The SUKH-4 immunity protein from an unclassified Streptomyces posed a problem of mixed chemistry. Its site set exposed aromatic and aliphatic side chains among glutamates, so a binder had to cover greasy surface without stranding charges away from water. Every structure and effect described here came from computational prediction, and none was confirmed by experiment.

Target sequence: MQWAFGVEPDTGKVYYVLPGGEAWFANSSIDLWLQTLHHYGRYVSESPILNDPDEHEDEALAELRELAKELKEIDPPAFEGYVGFIWAEFLERWLW

Starting nanobody, numbered sequentially along its chain: EVQLVESGGGLVQAGGSLRLSCVASGIKRRLGMMAWYRQPPGNERDWVATIARTGIRYADSVKGRFTVSRDNAKNTLYLQMNSLEPEDTATYYCWDMGHQIWGQGTLVTVSS

The predicted pose of the binder on its target:
Amino acid sequence: MQWAFGVEPDTGKVYYVLPGGEAWFANSSIDLWLQTLHHYGRYVSESPILNDPDEHEDEALAELRELAKELKEIDPPAFEGYVGFIWAEFLERWLW
Amino acid sequence: EVQLVESGGGLVQAGGSLRLSCVASGIKRRLGMMAWYRQPPGNERDWVATIARTGIRYADSVKGRFTVSRDNAKNTLYLQMNSLEPEDTATYYCWDMGHQIWGQGTLVTVSS
Repeated sequence: MQWAFGVEPDTGKVYYVLPGGEAWFANSSIDLWLQTLHHYGRYVSESPILNDPDEHEDEALAELRELAKELKEIDPPAFEGYVGFIWAEFLERWLW
Repeated sequence: EVQLVESGGGLVQAGGSLRLSCVASGIKRRLGMMAWYRQPPGNERDWVATIARTGIRYADSVKGRFTVSRDNAKNTLYLQMNSLEPEDTATYYCWDMGHQIWGQGTLVTVSS
């Protein structure tokens, strides 16, 4: 089963849709989603630590925490609150 | 290659309990977001529960009866199912968001 990010038409909010249709909030708008992706991609591509995290786990986690702060400045609701915010999970995917 | 193997399914009478396990192999350091789904005979696969670092969510139909947990040292996801009902009869699958893969499933049959 395939799934993808989707946009709620009435509000413009972006969600990550799981198999079976459950959705986790991602970003406040498509524009902010794109800005978040661009900043994430640039940060990771320029980080020696995040490109080789296996030998640098503590340092990688520290960089991911700083990246999360930077992404929160772009779209604060993406990092506020409770269960269901996909970026908080995605940032640790390097360790999975 | 990440692989998921469910176990613990079987035949149980209504009101009974079962604990399902999902063992993940090929995991680098820790499990990410994972979920349990179930597919009743002749029906589509339905979401049951999701466990993530940020929290746990349950489908309304299982709240209070099912508990998801995990043991990161063993790379194992669990589903404790209590107060089982015949409508809980299904093949149960675990799913890994990060790798977008499914296990093979384990059959749970609840008799009245």

In the starting model, the binder's Met33, Tyr37, Trp95, Met97 and Trp102 covered a patch including target Tyr16, Leu18, Pro19 and Trp24. Around it, binder Arg57 paired with target Glu22, Arg53 with target Glu92, and Arg29 and Arg30 with target Glu57. Each round altered the current lead, and its mutations were carried forward only if the variant outperformed that lead in silico.

## Round 1: position 54

Mutating threonine 54 to glycine in CDR2 left predicted binding essentially unchanged. Threonine's hydrogen bonds to target Glu89 disappeared, but binder Met33 gained a backbone hydrogen bond to that glutamate, and binder Ala52 and Arg53 settled against target Phe85. These changes may have offset one another. The starting design remained the lead.

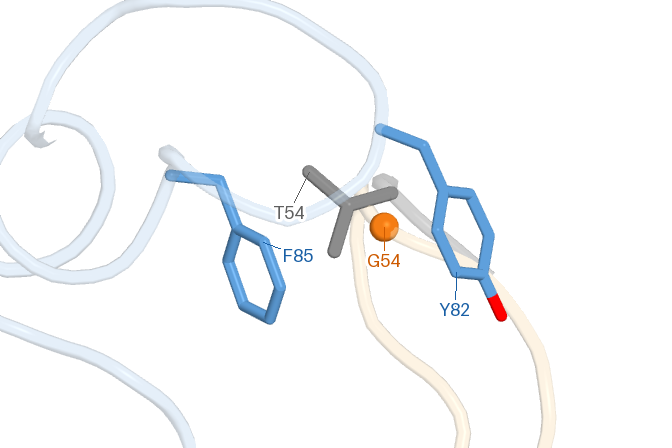
Threonine 54 to glycine near target Tyr82 and Phe85, with the old side chain gray, the new one orange and target residues blue. These views use one predicted model apiece and draw its polar contacts as dashes; the text counts only contacts that most of the models share.

## Round 2: positions 54 and 98

With threonine 54 to glycine and glycine 98 to arginine together, predicted binding was stronger. Where glycine had offered little contact, the CDR3 arginine formed salt bridges with target Glu89 and Glu92 and lay against target Arg93. Because Gly54 alone had been neutral, the gain probably came from placing a cation beside this acidic helix. Both mutations entered the current lead.

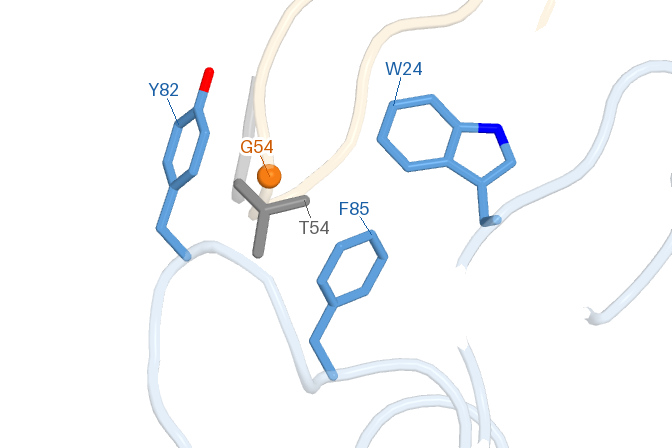
Threonine 54 to glycine near target Trp24, Tyr82 and Phe85.

## Round 3: position 33

Changing methionine 33 to leucine in CDR1 greatly reduced predicted binding. Leucine still touched target Leu18 but exchanged packing against target Trp24 for Glu89, and binder Gln100 lost its hydrogen bond to target Tyr16. A flexible, unbranched chain may have fitted this space better.

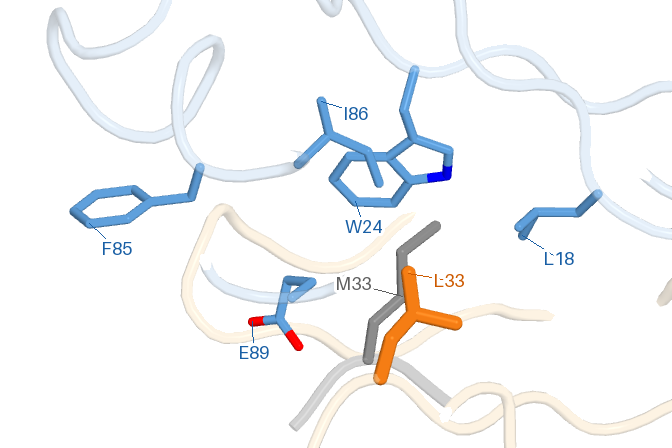
Methionine 33 to leucine among target Leu18, Trp24 and Glu89.

## Round 4: positions 32 and 57

Glycine 32 to serine in CDR1, combined with arginine 57 to glutamate in CDR2, underperformed severely in silico. No reliable arrangement of the complex emerged. Replacing the partner of target Glu22 with a like charge plausibly caused repulsion, although the serine's share could not be separated.

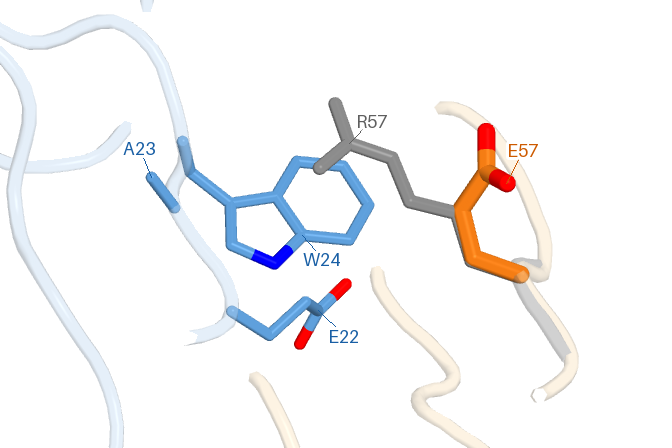
Arginine 57 to glutamate beside target Glu22, Ala23 and Trp24.

## Round 5: position 52

The CDR2 mutation alanine 52 to valine was predicted to be very harmful. Alanine had nestled against target Trp24 and Phe85, whereas valine kept only the tryptophan. Binder Gln100 also lost its hydrogen bond to target Tyr16, suggesting that the added bulk shifted the wider interface.

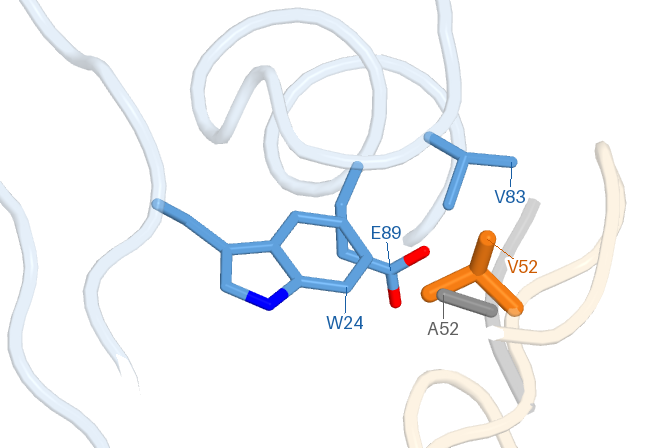
Alanine 52 to valine near target Trp24, Val83 and Glu89.

## Round 6: position 95

After mutation of tryptophan 95 to isoleucine in CDR3, predicted binding was far weaker. The indole had covered target Leu18 and Pro19, and without it the binder could not be placed with confidence. Hydrophobicity alone apparently did not replace a broad, flat ring.

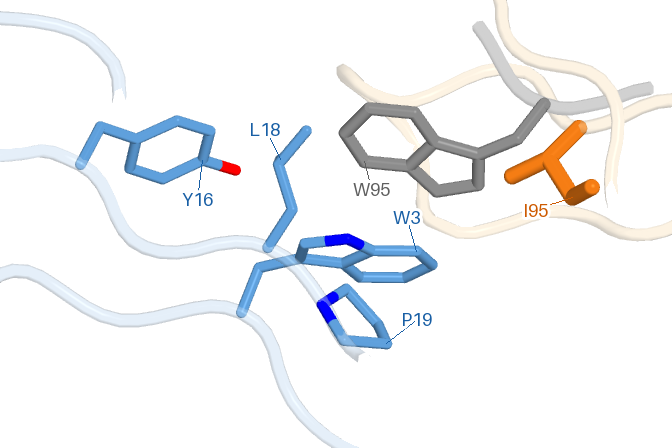
Tryptophan 95 to isoleucine facing target Tyr16, Leu18 and Pro19.

## Round 7: position 54

Mutating glycine 54 to isoleucine reduced predicted binding. Isoleucine added packing against target Tyr82, Gly84 and Phe85, but binder Arg53 left that phenylalanine and binder Arg98 lost its salt bridge to target Glu89. The new contacts seemed to come at the expense of established ones.

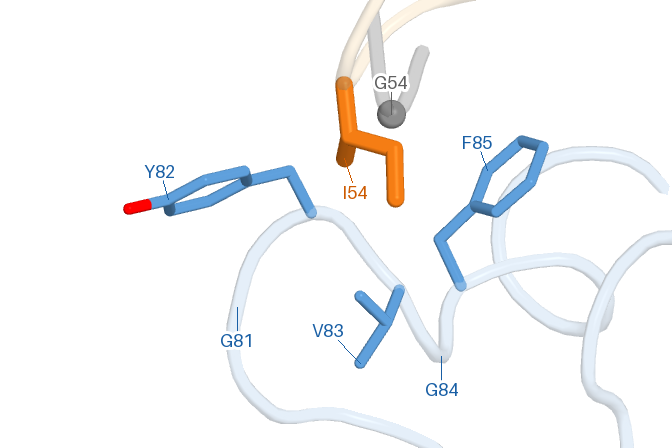
Glycine 54 to isoleucine beside target Tyr82, Gly84 and Phe85.

## Round 8: position 54

Changing glycine 54 to methionine made predicted binding much weaker. Methionine reached target Phe85 and Ala88, while binder Trp47 and Thr50 lost their hydrogen bonds to target Glu22. Together with isoleucine, this suggested that side chains larger than threonine disturbed the binder's seating.

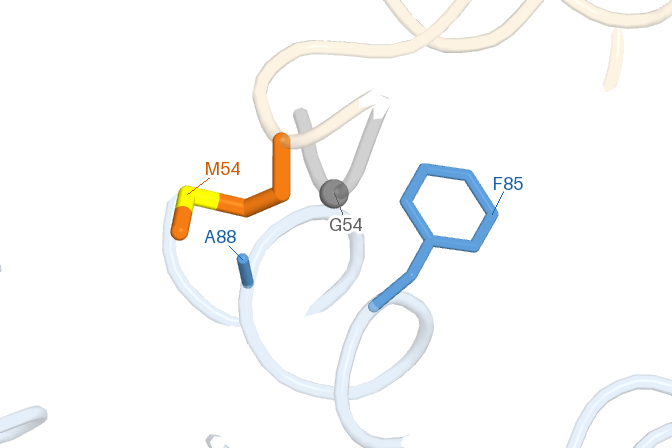
Glycine 54 to methionine near target Phe85 and Ala88.

## Round 9: positions 33 and 55

A variant carrying methionine 33 to leucine and glycine 55 to proline underperformed in silico. Leucine lost methionine's contacts with target Leu18 and Trp24, while the CDR2 proline rested on target Trp24, Tyr82 and Phe85. The setback was smaller than with leucine alone, so proline may have partly compensated.

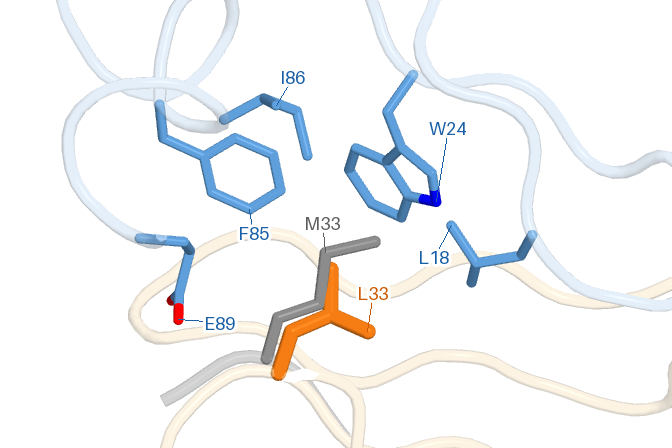
Methionine 33 to leucine with target Leu18, Trp24, Phe85 and Glu89.

## Round 10: position 98

The mutation arginine 98 to alanine was predicted to be harmful. Alanine touched target Trp96 but could not replace the salt bridges to target Glu89 and Glu92. This supported the inference that arginine's charge and reach had produced the gain in round 2.

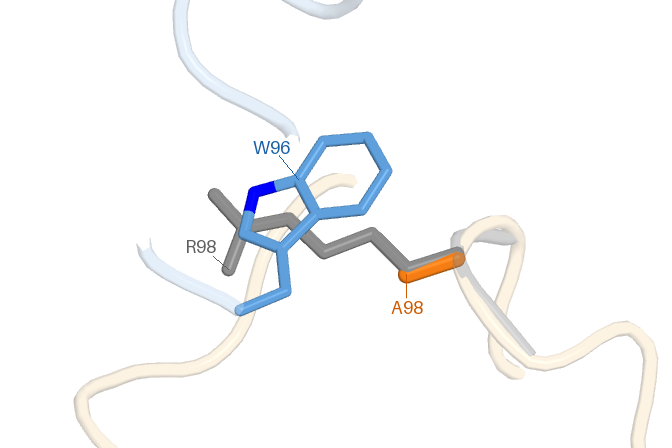
Arginine 98 to alanine beside target Trp96.

## Round 11: positions 33 and 54

Pairing methionine 33 to leucine with glycine 54 to aspartate sharply reduced predicted binding. Leucine kept target Trp24 this time but lost target Leu18, and the aspartate lay against target Tyr82 and Phe85. Aromatic faces generally suit a carboxylate poorly, but leucine alone had been very costly, leaving aspartate's effect uncertain.

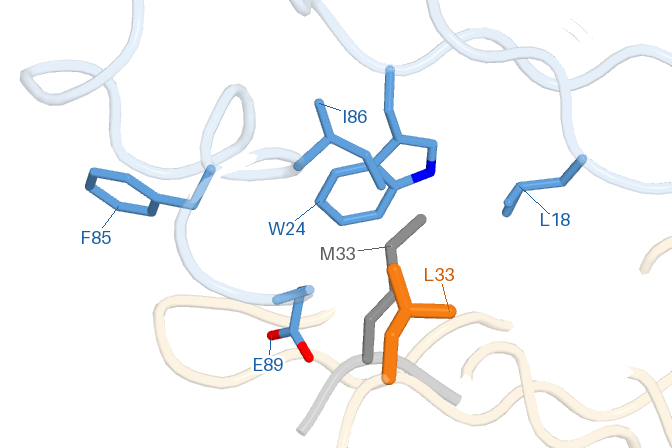
Methionine 33 to leucine near target Leu18, Trp24 and Glu89.

## Round 12: position 57

With arginine 57 to alanine, predicted binding was far weaker. Alanine still touched target Trp24, but the salt bridge to target Glu22 and the hydrogen bond to the backbone of target Ala23 were gone. Those polar interactions therefore appeared to be the arginine's main contribution.

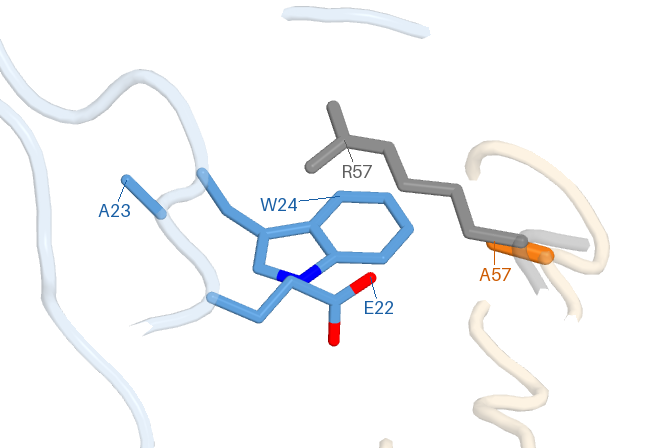
Arginine 57 to alanine facing target Glu22, Ala23 and Trp24.

## Round 13: positions 53 and 98

Combining arginine 53 to serine in CDR2 with arginine 98 to glycine reduced predicted binding. Both arginines had formed salt bridges with target Glu89 and Glu92. Serine hydrogen-bonded to the former, and glycine only grazed target Trp96. Removing Arg98 had already been costly in round 10, so serine's own effect remained unclear.

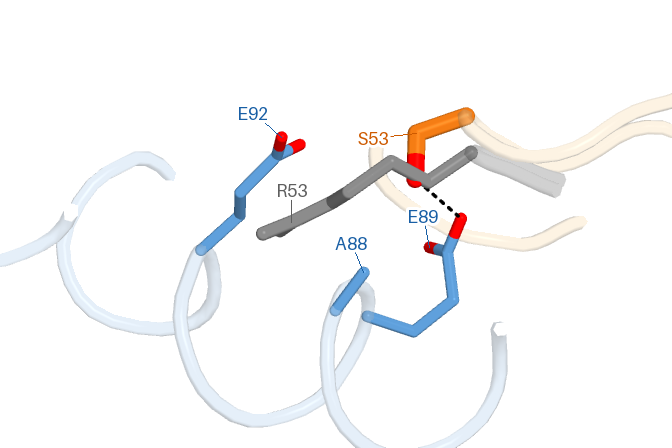
Arginine 53 to serine near target Ala88, Glu89 and Glu92.

## Round 14: position 30

Changing arginine 30 to glycine in CDR1 improved predicted binding. The arginine no longer held a steady contact with the target in the current lead, and glycine made none, so direct contacts did not explain the gain. Greater freedom of the loop was one possibility. Gly30 joined Gly54 and Arg98 in the current lead.

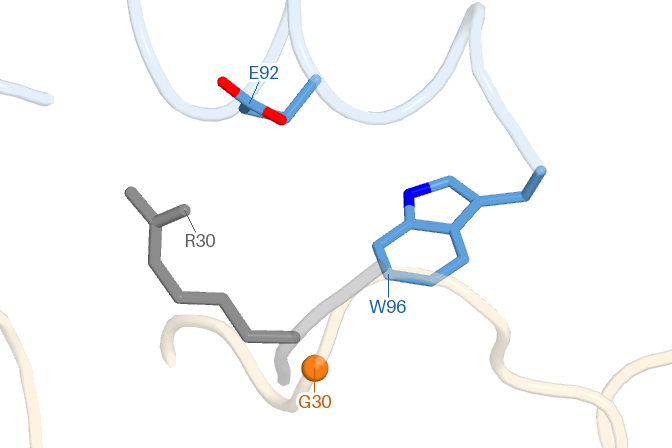
Arginine 30 to glycine, shown with target Glu92 and Trp96.

## Round 15: positions 50 and 53

Together, threonine 50 to asparagine and arginine 53 to valine, both in CDR2, were predicted to be very harmful. Threonine had hydrogen-bonded to target Glu22 and touched target Trp24, while arginine had paired with target Glu89. The variant gave no trustworthy binding geometry, and neither mutation could be singled out.

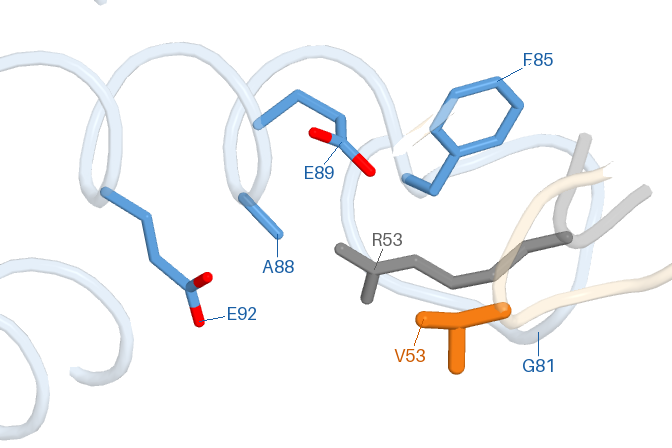
Arginine 53 to valine near target Phe85, Glu89 and Glu92.

## Round 16: positions 53 and 57

The combination of arginine 53 to tyrosine and arginine 57 to valine underperformed by a wide margin in silico. Its placement was uncertain, but neither neutral residue could reproduce the salt bridges to target Glu89 and Glu22. Judging from round 12, losing Arg57 might have sufficed.

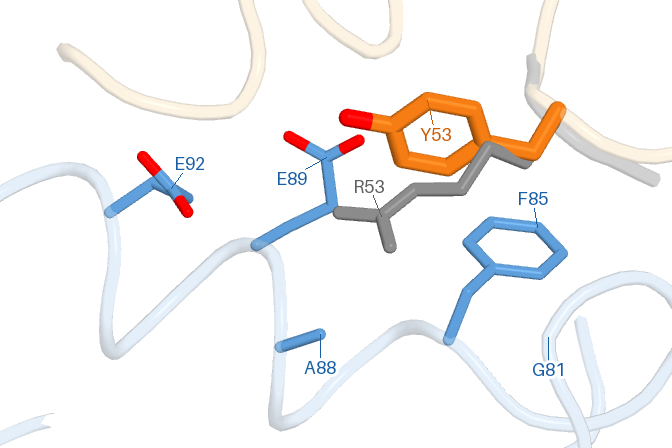
Arginine 53 to tyrosine beside target Phe85, Glu89 and Glu92.

## Round 17: positions 55 and 98

When glycine 55 to leucine accompanied arginine 98 to tryptophan, predicted binding was greatly reduced. Leucine met target Trp24, Tyr82 and Phe85. Tryptophan lay against target Phe90 and Arg93, giving up arginine's salt bridge to target Glu89 and backbone hydrogen bond to target Arg93. Added nonpolar contact apparently failed to compensate, though either mutation could have contributed.

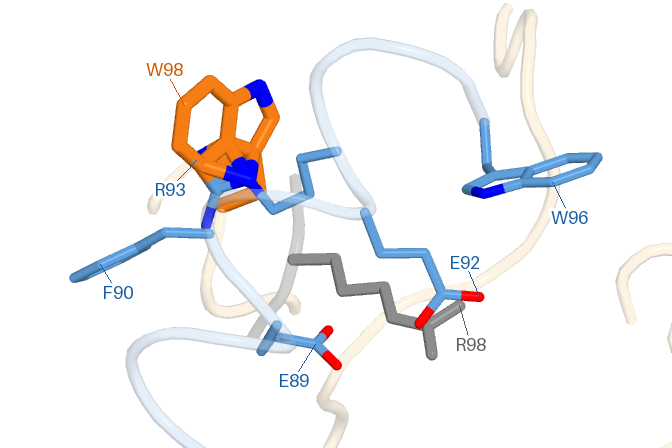
Arginine 98 to tryptophan among target Glu89, Phe90 and Arg93.

## Round 18: position 50

Mutating threonine 50 to histidine left predicted binding much weaker. No dependable model of the complex resulted. Threonine had offered a hydroxyl to target Glu22 while fitting against target Trp24, and an imidazole was probably too large for that dual role.

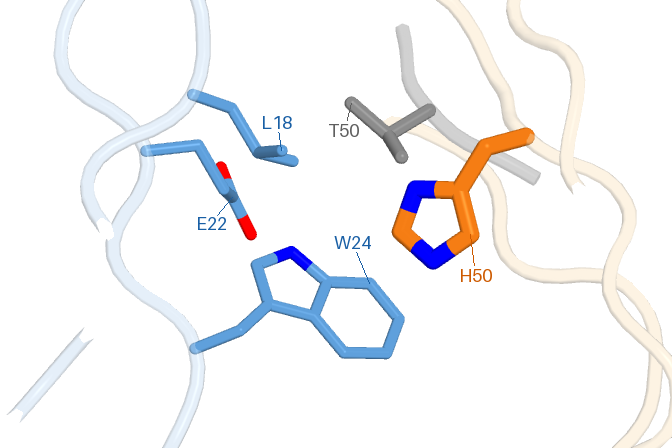
Threonine 50 to histidine near target Leu18, Glu22 and Trp24.

## Round 19: positions 35 and 57

Alanine 35 to leucine in CDR1, together with arginine 57 to lysine, underperformed heavily in silico. The binding mode was unresolved. Leucine may have crowded target Leu18, which alanine had only brushed, or lysine may have failed to span target Glu22 and Ala23 as the guanidinium had. The pairing could not distinguish these explanations.

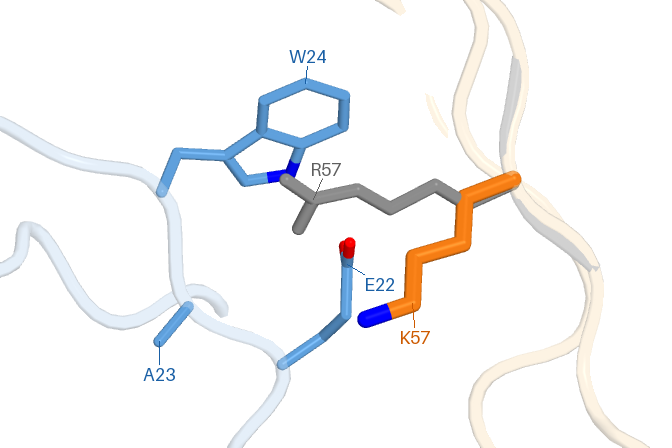
Arginine 57 to lysine beside target Glu22, Ala23 and Trp24.

## What the predictions favored

The best design was the lead from round 14, carrying arginine 30 to glycine, threonine 54 to glycine and glycine 98 to arginine. Its predicted binding was far stronger than that of the starting nanobody, and its interface was modelled with moderate confidence.

Final sequence: EVQLVESGGGLVQAGGSLRLSCVASGIKRGLGMMAWYRQPPGNERDWVATIARGGIRYADSVKGRFTVSRDNAKNTLYLQMNSLEPEDTATYYCWDMRHQIWGQGTLVTVSS

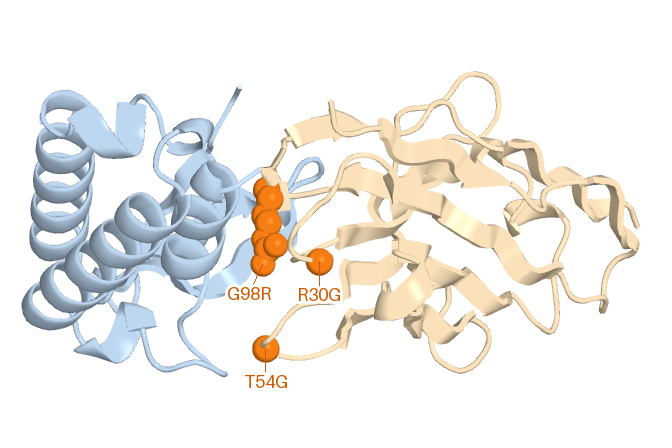
The final complex, with the target pale blue, the binder pale orange and side chains that differ from the start as orange spheres.

The predictions favored a closely fitted nonpolar center flanked by arginines. At the center, the binder was best served by a broad aromatic ring at position 95, over target Leu18 and Pro19, and a flexible methionine at 33, against target Leu18 and Trp24. Small residues suited the approach to that tryptophan: alanine at 52, and threonine at 50, which also hydrogen-bonded to target Glu22. Binder Tyr37, Trp47, Met97 and Trp102 added to the interface but were never varied.

On the flanks, the clearest preferences were for Arg57, engaging target Glu22 and the Ala23 backbone, and Arg98, beside target Glu89 and Glu92. Binder Arg53 also paired with target Glu89, although its importance was never isolated. Glycine was preferred to arginine at position 30, so positive charge seemed useful only where it had a partner.

The predictions disfavored removing Arg57 or Arg98, substituting branched aliphatic residues at 33 or 95, and adding bulk at 50, 52 or 54, the last of which accepted glycine or threonine. Larger CDR2 side chains often found new hydrophobic contacts, yet every variant that carried one underperformed in silico.